# Editing a minibinder against dTTP/UTP pyrophosphatase

Charged side chains are comfortable in water, so a binder that covers them must offer something in return. That is the problem at this site on dTTP/UTP pyrophosphatase from Bacillota, where lysines, arginines and glutamates mingle with a few hydrophobic residues.

The target sequence: MQPLILASSSPRRKELLKLLQIPFQSMNANVNEDFPKQMKADEVVKELAFRKASAIARTHSDHWVIGSDTIVVLNDTILGKPLDRNDAKRMLTELSGQTHEVYTGVAILFKKNSTVFLEKTKVTFWELSEEDIEQYLDSGESFDKAGSYGIQGYGSLFVKQIEGDYFSVVGLPVSRLARELKAMQAKWSSC

The starting 63-residue minibinder: MSDDRPFVVEEVERRGRSYLVSATIAEYLRRVEAGEMSVAEFRAELGALPDLEAYLDDLEAAQ

The predicted pose of the binder on its target:
Amino acid sequence: MQPLILASSSPRRKELLKLLQIPFQSMNANVNEDFPKQMKADEVVKELAFRKASAIARTHSDHWVIGSDTIVVLNDTILGKPLDRNDAKRMLTELSGQTHEVYTGVAILFKKNSTVFLEKTKVTFWELSEEDIEQYLDSGESFDKAGSYGIQGYGSLFVKQIEGDYFSVVGLPVSRLARELKAMQAKWSSC
Amino acid sequence: MSDDRPFVVEEVERRGRSYLVSATIAEYLRRVEAGEMSVAEFRAELGALPDLEAYLDDLEAAQ
Repeated sequence: MQPLILASSSPRRKELLKLLQIPFQSMNANVNEDFPKQMKADEVVKELAFRKASAIARTHSDHWVIGSDTIVVLNDTILGKPLDRNDAKRMLTELSGQTHEVYTGVAILFKKNSTVFLEKTKVTFWELSEEDIEQYLDSGESFDKAGSYGIQGYGSLFVKQIEGDYFSVVGLPVSRLARELKAMQAKWSSC
Repeated sequence: MSDDRPFVVEEVERRGRSYLVSATIAEYLRRVEAGEMSVAEFRAELGALPDLEAYLDDLEAAQ
């Protein structure tokens, strides 16, 4: 099998990808995450996943490249990573007692071939007190995560219910990724 | 959960190099090539695209 690159610096995605038991390198894709204002959330997350993979694939033509992007969607509003503590507090306050969706897009690139897919998962939070939010912000877990929370660690205490793929909420839908990667390798890697 | 729309990837070529882009980006590039949109307007709408830098620089020089 040709070498594999994860186009991400996310520790969560690295740990999840290890479950496939395939050696890989991680590289940060330094891409602009701007998008047309009228672009729908499902297209945004797939486009950004593809951009991250493409940026790395451009200089690694002999590699399989996986890109991924995760956004939180509440009432048609995209909640990305918070800018600062106040932004994180705003997001968690808005998510309190609500059902939101987590979209994770994944792109797999090899030479001129690509597969891009999306997983949507519904997550319902308990009502959160200001103390709940402040204690979580003090943990430092919020600041590299879409919607200002991680479902692993202390953010697990916020979650009342999930409908969908837990691993997609963490950052990578590994079971579907494994199936898509195997199918693509069977087709394109001199199997 | 299903995707509402398929994600389509296109191959575009310029000066002997091939680039894989989404259909959305390909349409923006076609508008730039047709003179309906400047490279400056493209960058303002979509930001920097490192995998397309050579492509965009070449288009800008041609305008």

Every structure and binding effect here is a computed best guess, not a measurement. Each step applies script-chosen edits to the best binder so far, called the template.

## Step 1: glutamate 41 to aspartate, leucine 46 to phenylalanine, leucine 49 to glutamine

In the binder's second helix, Glu41 has no lasting target contact, while Leu46 rests on target Pro36. The binder's loop residue Leu49 lies against target Arg51. According to the structural model, these edits increase binding, and all three enter the template.

Both replacements for leucine keep the same partners, Asp41 stays unengaged, and binder Asp51 leaves target Ser54. A ring may suit proline, and an amide arginine, but neither edit is tested alone.

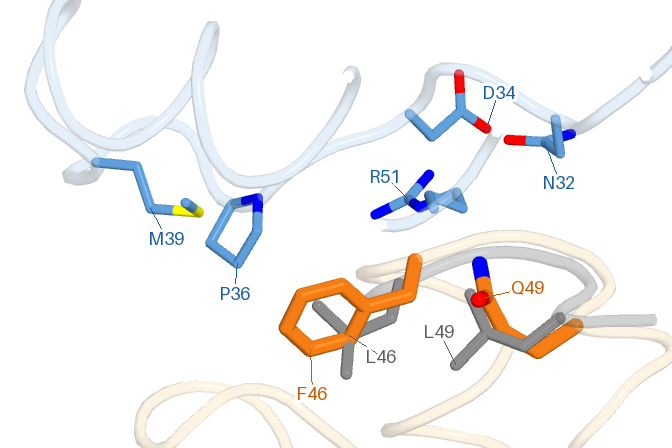
Leucine 46 to phenylalanine and leucine 49 to glutamine near target Pro36 and Arg51, with old side chains gray, new ones orange and target residues blue. Each close-up shows one of several predicted models, with close polar atoms joined by dashes; the text goes by what most predictions agree on, which may be fewer bonds.

## Step 2: threonine 24 to tyrosine, glycine 47 to glutamine

Thr24, in the binder's first helix, touches target Met39 and hydrogen-bonds to target Glu43. Gly47, in a binder loop, grazes target Asn32 and Asp34. This variant is predicted to fall far below the template.

Gln47 hydrogen-bonds to both neighbors, and binder Asp51 gains a salt bridge to target Arg58. Tyr24, however, loses the bond to target Glu43, which may outweigh those gains.

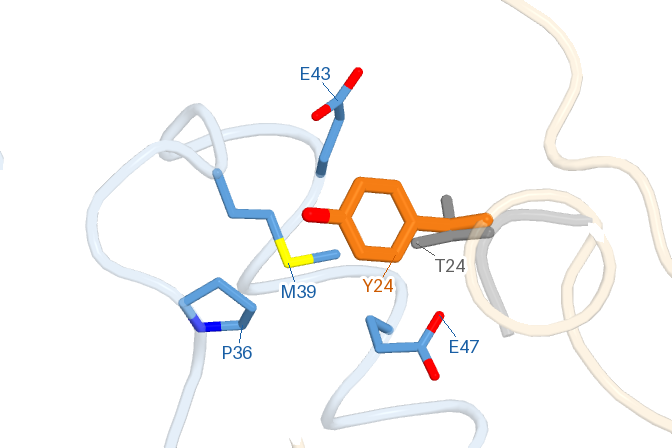
Threonine 24 to tyrosine near target Met39 and Glu43.

## Step 3: serine 22 to tyrosine, tyrosine 28 to alanine, aspartate 51 to tyrosine

Ser22, on the binder's second strand, hydrogen-bonds to target Glu47. From the binder's helices, Tyr28 meets target Pro36 and Gln38, and Asp51 meets target Arg58. Predicted affinity is severely compromised.

No reliable bound arrangement emerges. Tyrosine may be too bulky for serine's place, though any of the three edits could contribute.

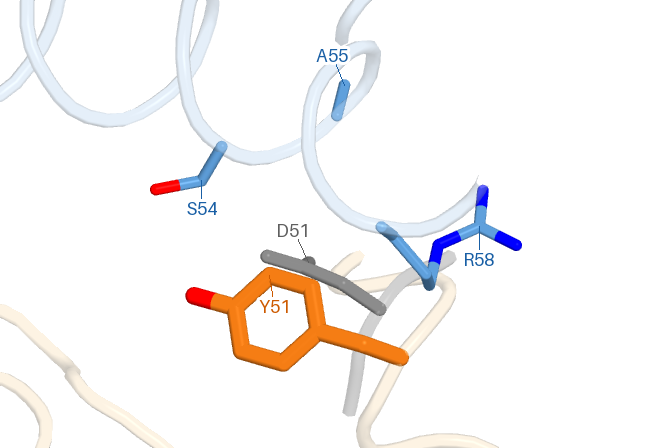
Aspartate 51 to tyrosine, overlaid on the template's pose near target Ser54 and Arg58.

## Step 4: valine 9 to alanine, leucine 20 to lysine

On the binder's strands, Val9 touches target Phe50 and Leu20 touches target Lys112. In the model, binding drops sharply.

Both new residues contact target Phe50, and Lys20 bonds to the backbone of target Lys112. However, binder Phe7 and Glu11 lose their packing against target Glu47 and Lys112, respectively, suggesting a poorer fit along this edge.

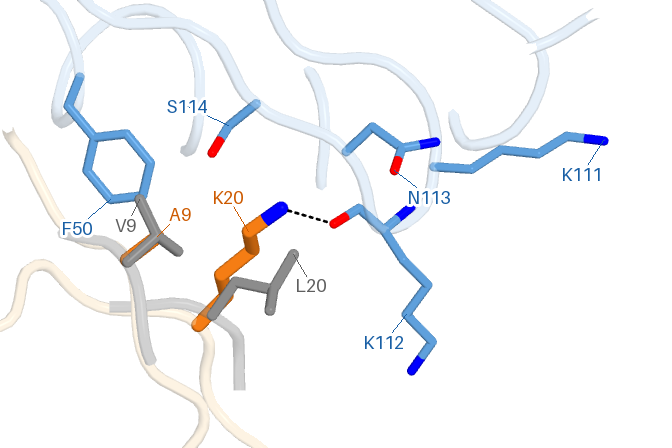
Valine 9 to alanine and leucine 20 to lysine near target Phe50 and Lys112.

## Step 5: leucine 20 to methionine, tyrosine 28 to aspartate, phenylalanine 46 to leucine

Binder Leu20 meets target Lys112, both rings rest on target Pro36, and Tyr28 also bonds to target Gln38. The variant is expected to underperform the template by a wide margin.

The replacements make faint contact at most, and binder Gln49 leaves target Arg51. Removing both rings probably strips away useful packing.

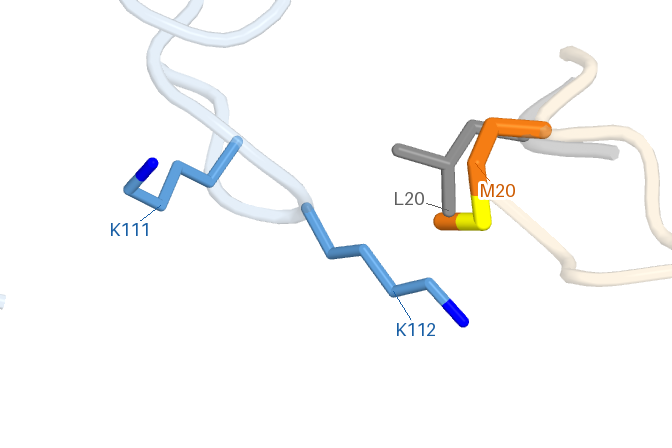
Leucine 20 to methionine near target Lys111 and Lys112.

## Step 6: valine 32 to isoleucine, alanine 40 to aspartate

Neither of these helical binder residues has a steady target partner. Computed affinity improves, and both edits are carried forward.

The new side chains also lack partners, so any effect is presumably indirect. Target Met39 trades binder Thr24 for Phe46, binder Asp51 gains a salt bridge to target Arg58, and binder Tyr28 loses its hydrogen bond.

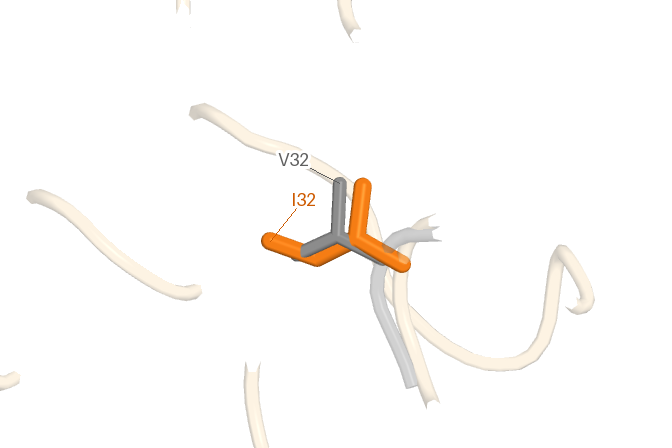
Valine 32 to isoleucine, with no target residue close enough to draw.

## Step 7: serine 22 to tyrosine, glutamate 45 to leucine, phenylalanine 46 to leucine

Binder Ser22 bonds to target Glu47. Binder Glu45 and Phe46 share target Pro36, with the first also bonding backbone to backbone with target Phe35 and the second touching target Met39. Modelled binding decreases greatly.

The binder cannot be placed with confidence. This echoes the earlier tyrosine at position 22, though again other edits accompany it.

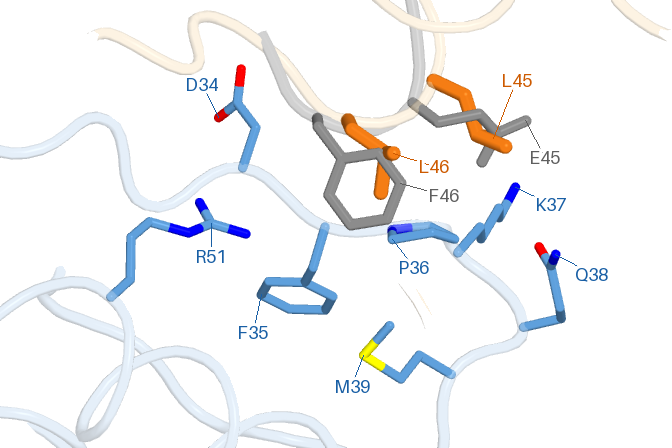
Glutamate 45 to leucine and phenylalanine 46 to leucine, overlaid on the template's pose near target Phe35, Pro36 and Met39.

## Step 8: phenylalanine 7 to glutamate, glutamate 45 to isoleucine

Phe7, in a binder loop, nestles among target Lys46, Glu47, Phe50 and Val116. Binder Glu45 holds target Phe35 and Pro36. The prediction puts this variant far behind the template.

Its pose is uncertain. Burying a carboxylate beside target Glu47, where a hydrophobic ring sat, is a plausible cost.

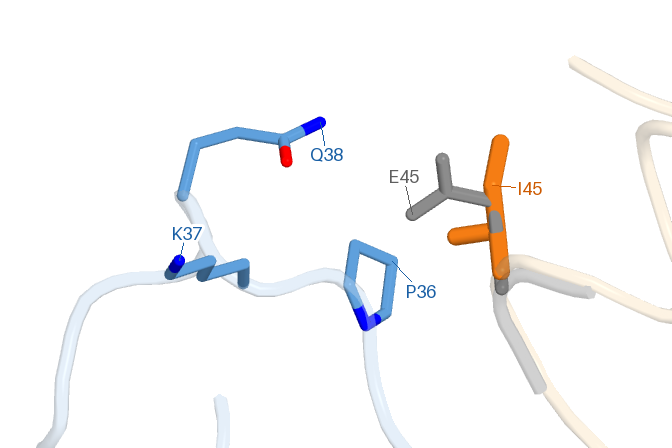
Glutamate 45 to isoleucine, overlaid on the template's pose near target Pro36, Lys37 and Gln38.

## Step 9: isoleucine 25 to valine, proline 50 to aspartate

Binder Ile25 only brushes target Glu47, and Pro50, in the binder's third helix, has no stable partner. Predicted affinity improves, making this the new template.

Contacts at both positions are unchanged, while binder Tyr28 regains its bond to target Gln38. The contacts offer little other explanation.

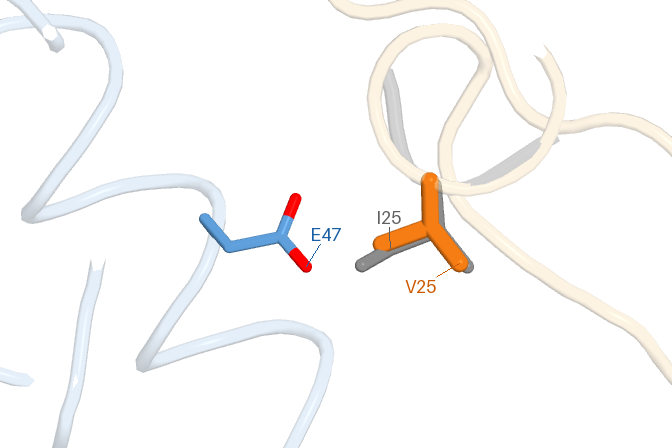
Isoleucine 25 to valine beside target Glu47.

## Step 10: arginine 17 to aspartate, threonine 24 to lysine

Arg17, on the binder's second strand, sits near the like-charged target Arg58, and binder Thr24 bonds to target Glu43. According to the model, binding falls steeply.

Both new charges look complementary, yet no dependable pose results. As with tyrosine, a long side chain may fit position 24 poorly.

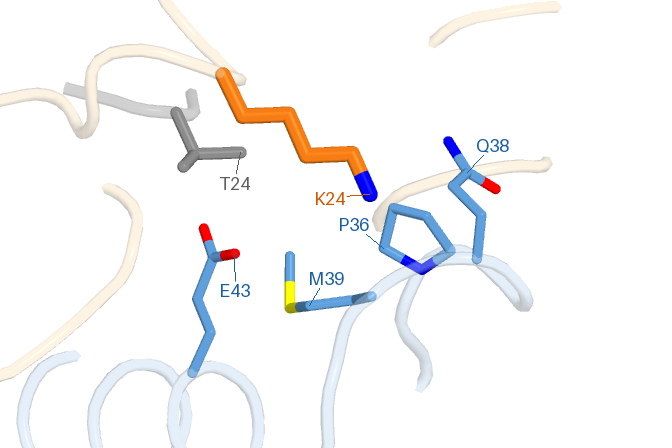
Threonine 24 to lysine, overlaid on the template's pose near target Met39 and Glu43.

## Step 11: phenylalanine 7 to isoleucine, alanine 48 to valine

Binder Phe7 spans target Lys46, Glu47, Phe50 and Val116, while binder loop residue Ala48 skims target Asn32. This variant is predicted to bind far less well than the template.

Ile7 reaches only target Val116, and Val48 adds little. Binder Gln49 switches its hydrogen bond from target Arg51 to the backbone of target Asn32. Hydrophobicity alone seems not to replace the ring's breadth.

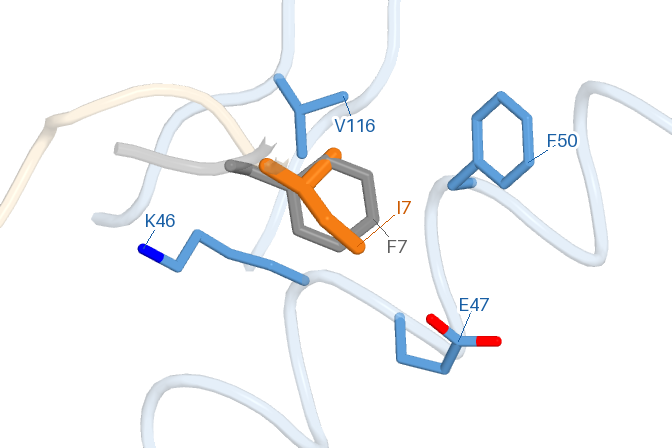
Phenylalanine 7 to isoleucine among target Lys46, Glu47, Phe50 and Val116.

## Step 12: valine 9 to isoleucine, glutamine 49 to proline

Binder Val9 touches target Phe50, and binder Gln49 both lies against and hydrogen-bonds to target Arg51. Computed affinity suffers heavily.

Ile9 keeps its partner, but Pro49 has none, and binder Asp51 loses its salt bridge. Proline removes the side-chain amide and may also distort the loop.

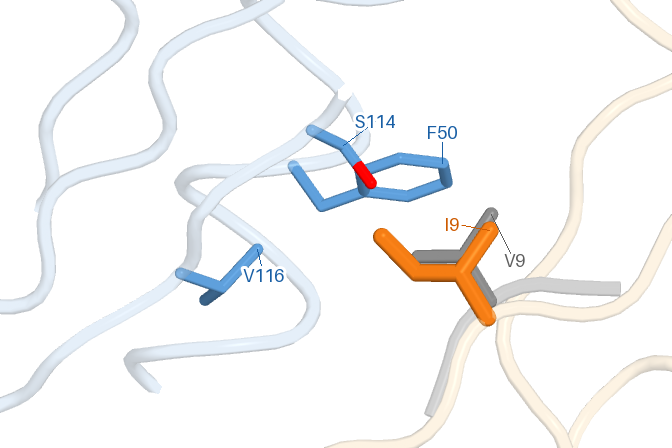
Valine 9 to isoleucine near target Phe50, Ser114 and Val116.

## Step 13: glutamate 11 to glycine, glutamate 45 to glycine, phenylalanine 46 to tyrosine

Glu11, on the binder's first strand, forms a salt bridge with target Lys112, while binder Glu45 and Phe46 cover target Pro36. The model shows a large decrease in binding.

Gly11 loses the bridge, and Gly45 keeps only its backbone bond. Tyr46 adds contact with target Glu47, but binder Gln49 loses its hydrogen bond. Flexible glycines may also loosen the strand and helix.

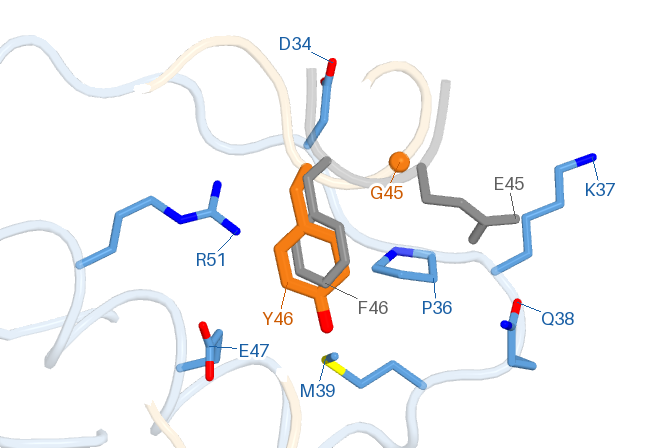
Glutamate 45 to glycine and phenylalanine 46 to tyrosine near target Pro36, Met39 and Glu47.

## Step 14: tyrosine 28 to phenylalanine, phenylalanine 46 to tyrosine, glutamine 49 to leucine

Binder Tyr28 and Gln49 bond to target Gln38 and Arg51, respectively, and binder Phe46 touches target Pro36 and Met39. The variant underperforms the template in predicted binding.

Tyr46 hydrogen-bonds to target Glu47 and Arg51 but leaves target Met39. Phe28 and Leu49 cannot make side-chain hydrogen bonds, and binder Glu45 detaches. The losses apparently exceed the gains.

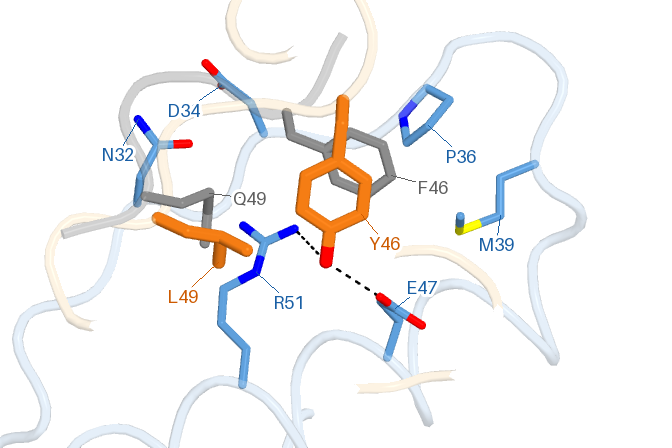
Phenylalanine 46 to tyrosine and glutamine 49 to leucine near target Pro36, Glu47 and Arg51.

## Step 15: glutamine 49 to aspartate, aspartate 51 to glutamate

Binder Gln49 and Asp51 pair with target Arg51 and Arg58, respectively. With these edits, expected affinity is compromised.

Asp49 makes no lasting contact despite its attractive charge, perhaps because it is too short. Glu51 touches target Ser54 and Arg58, with a backbone hydrogen bond replacing the salt bridge.

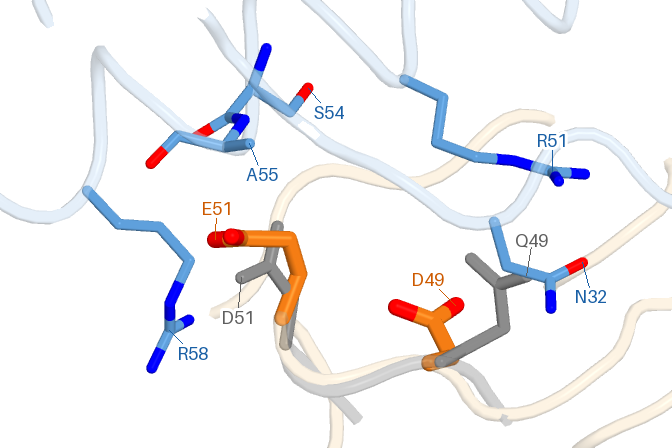
Glutamine 49 to aspartate and aspartate 51 to glutamate near target Arg51, Ser54 and Arg58.

## Step 16: phenylalanine 46 to arginine, glutamine 49 to asparagine

Binder Phe46 covers target Pro36 and Met39, and binder Gln49 holds target Arg51. Modelled binding weakens greatly.

Arg46 forms salt bridges with target Glu43 and Glu47 but abandons target Pro36. Asn49 keeps the hydrogen bond without the packing. Binder Thr24, Tyr28 and Glu45 all lose hydrogen bonds, suggesting that the new pairing displaces the wider network.

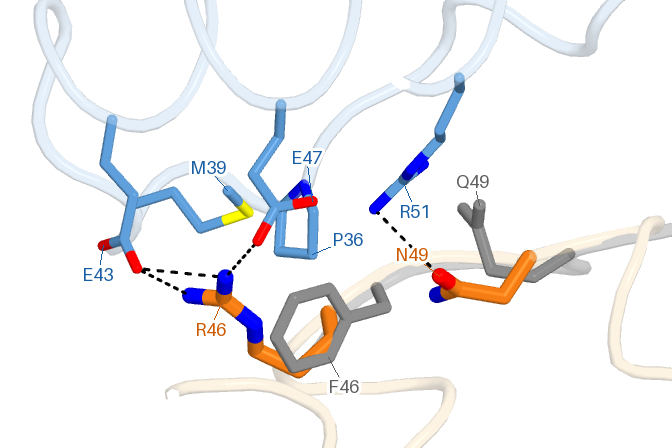
Phenylalanine 46 to arginine and glutamine 49 to asparagine near target Glu43, Glu47 and Arg51, with the template overlaid on the new pose.

## Step 17: aspartate 3 to serine, aspartate 50 to proline, glutamate 53 to glutamine

Asp3, in the binder's opening loop, forms a salt bridge with target Lys46 and touches target Leu118, but lies near the like-charged target Asp42. The other two lack steady partners. Predicted binding roughly matches the template, which is retained.

No replacement engages the target, and binder Tyr28 and Gln49 lose their hydrogen bonds. Relief of repulsion might offset the losses, or these contacts may matter little.

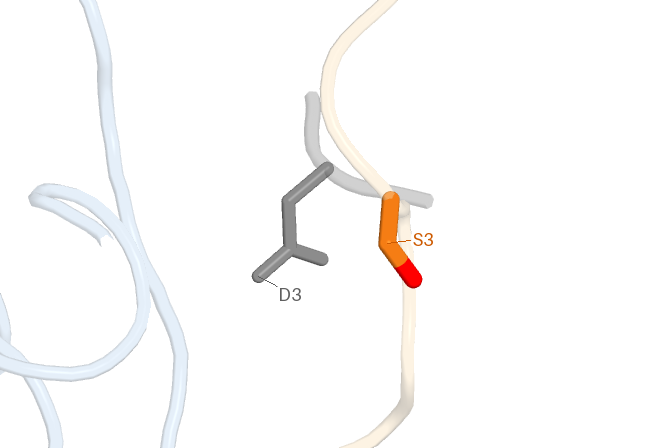
Aspartate 3 to serine, with the template overlaid on the new pose and no target residue close enough to draw.

## Step 18: valine 9 to isoleucine, glutamine 49 to leucine

Binder Val9 rests on target Phe50, and binder Gln49 bonds to target Arg51. Computed affinity is sharply reduced.

Both replacements still pack against those partners, while hydrogen bonds from binder positions 28 and 49 vanish. The previous step tolerates the same losses, so extra bulk at position 9 may share the blame.

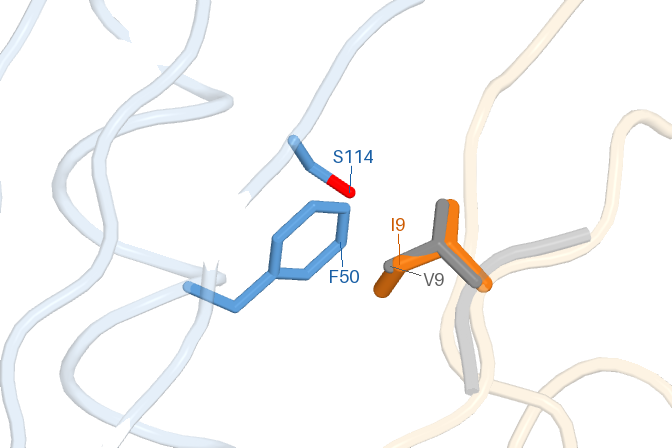
Valine 9 to isoleucine near target Phe50 and Ser114.

## The final design

The best design is the template from step 9: MSDDRPFVVEEVERRGRSYLVSATVAEYLRRIEAGEMSVDDFRAEFGAQDDLEAYLDDLEAAQ

It carries Val25, Ile32, Asp40, Asp41, Phe46, Gln49 and Asp50 from steps 1, 6 and 9. Its interface is modelled with confidence, and it is predicted to bind far better than the start.

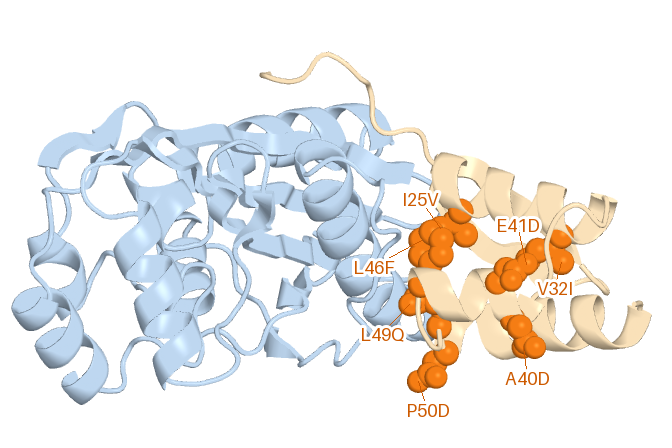
The final complex, with the target pale blue, the binder pale orange and side chains that differ from the start as orange spheres.

## What this target wants

Because edits always come in groups, preferences at single positions are inferences. The predictions favor phenylalanine at binder position 7, against target Phe50 and its neighbors, and at binder position 46, over target Pro36 and Met39. At binder position 9, they favor valine over both alanine and isoleucine.

Around this packing, they favor polar side chains of suitable reach. The small hydroxyl-bearing binder residues Ser22 and Thr24 serve target Glu47 and Glu43, while binder Glu11, Gln49 and Asp51 meet target Lys112, Arg51 and Arg58. Binder Tyr28 and Glu45 hold the target loop around Pro36.

The predictions argue against bulk at binder positions 22 and 24, losing either phenylalanine ring, putting glycine or proline at contact positions, and adding a charge simply because its opposite lies nearby.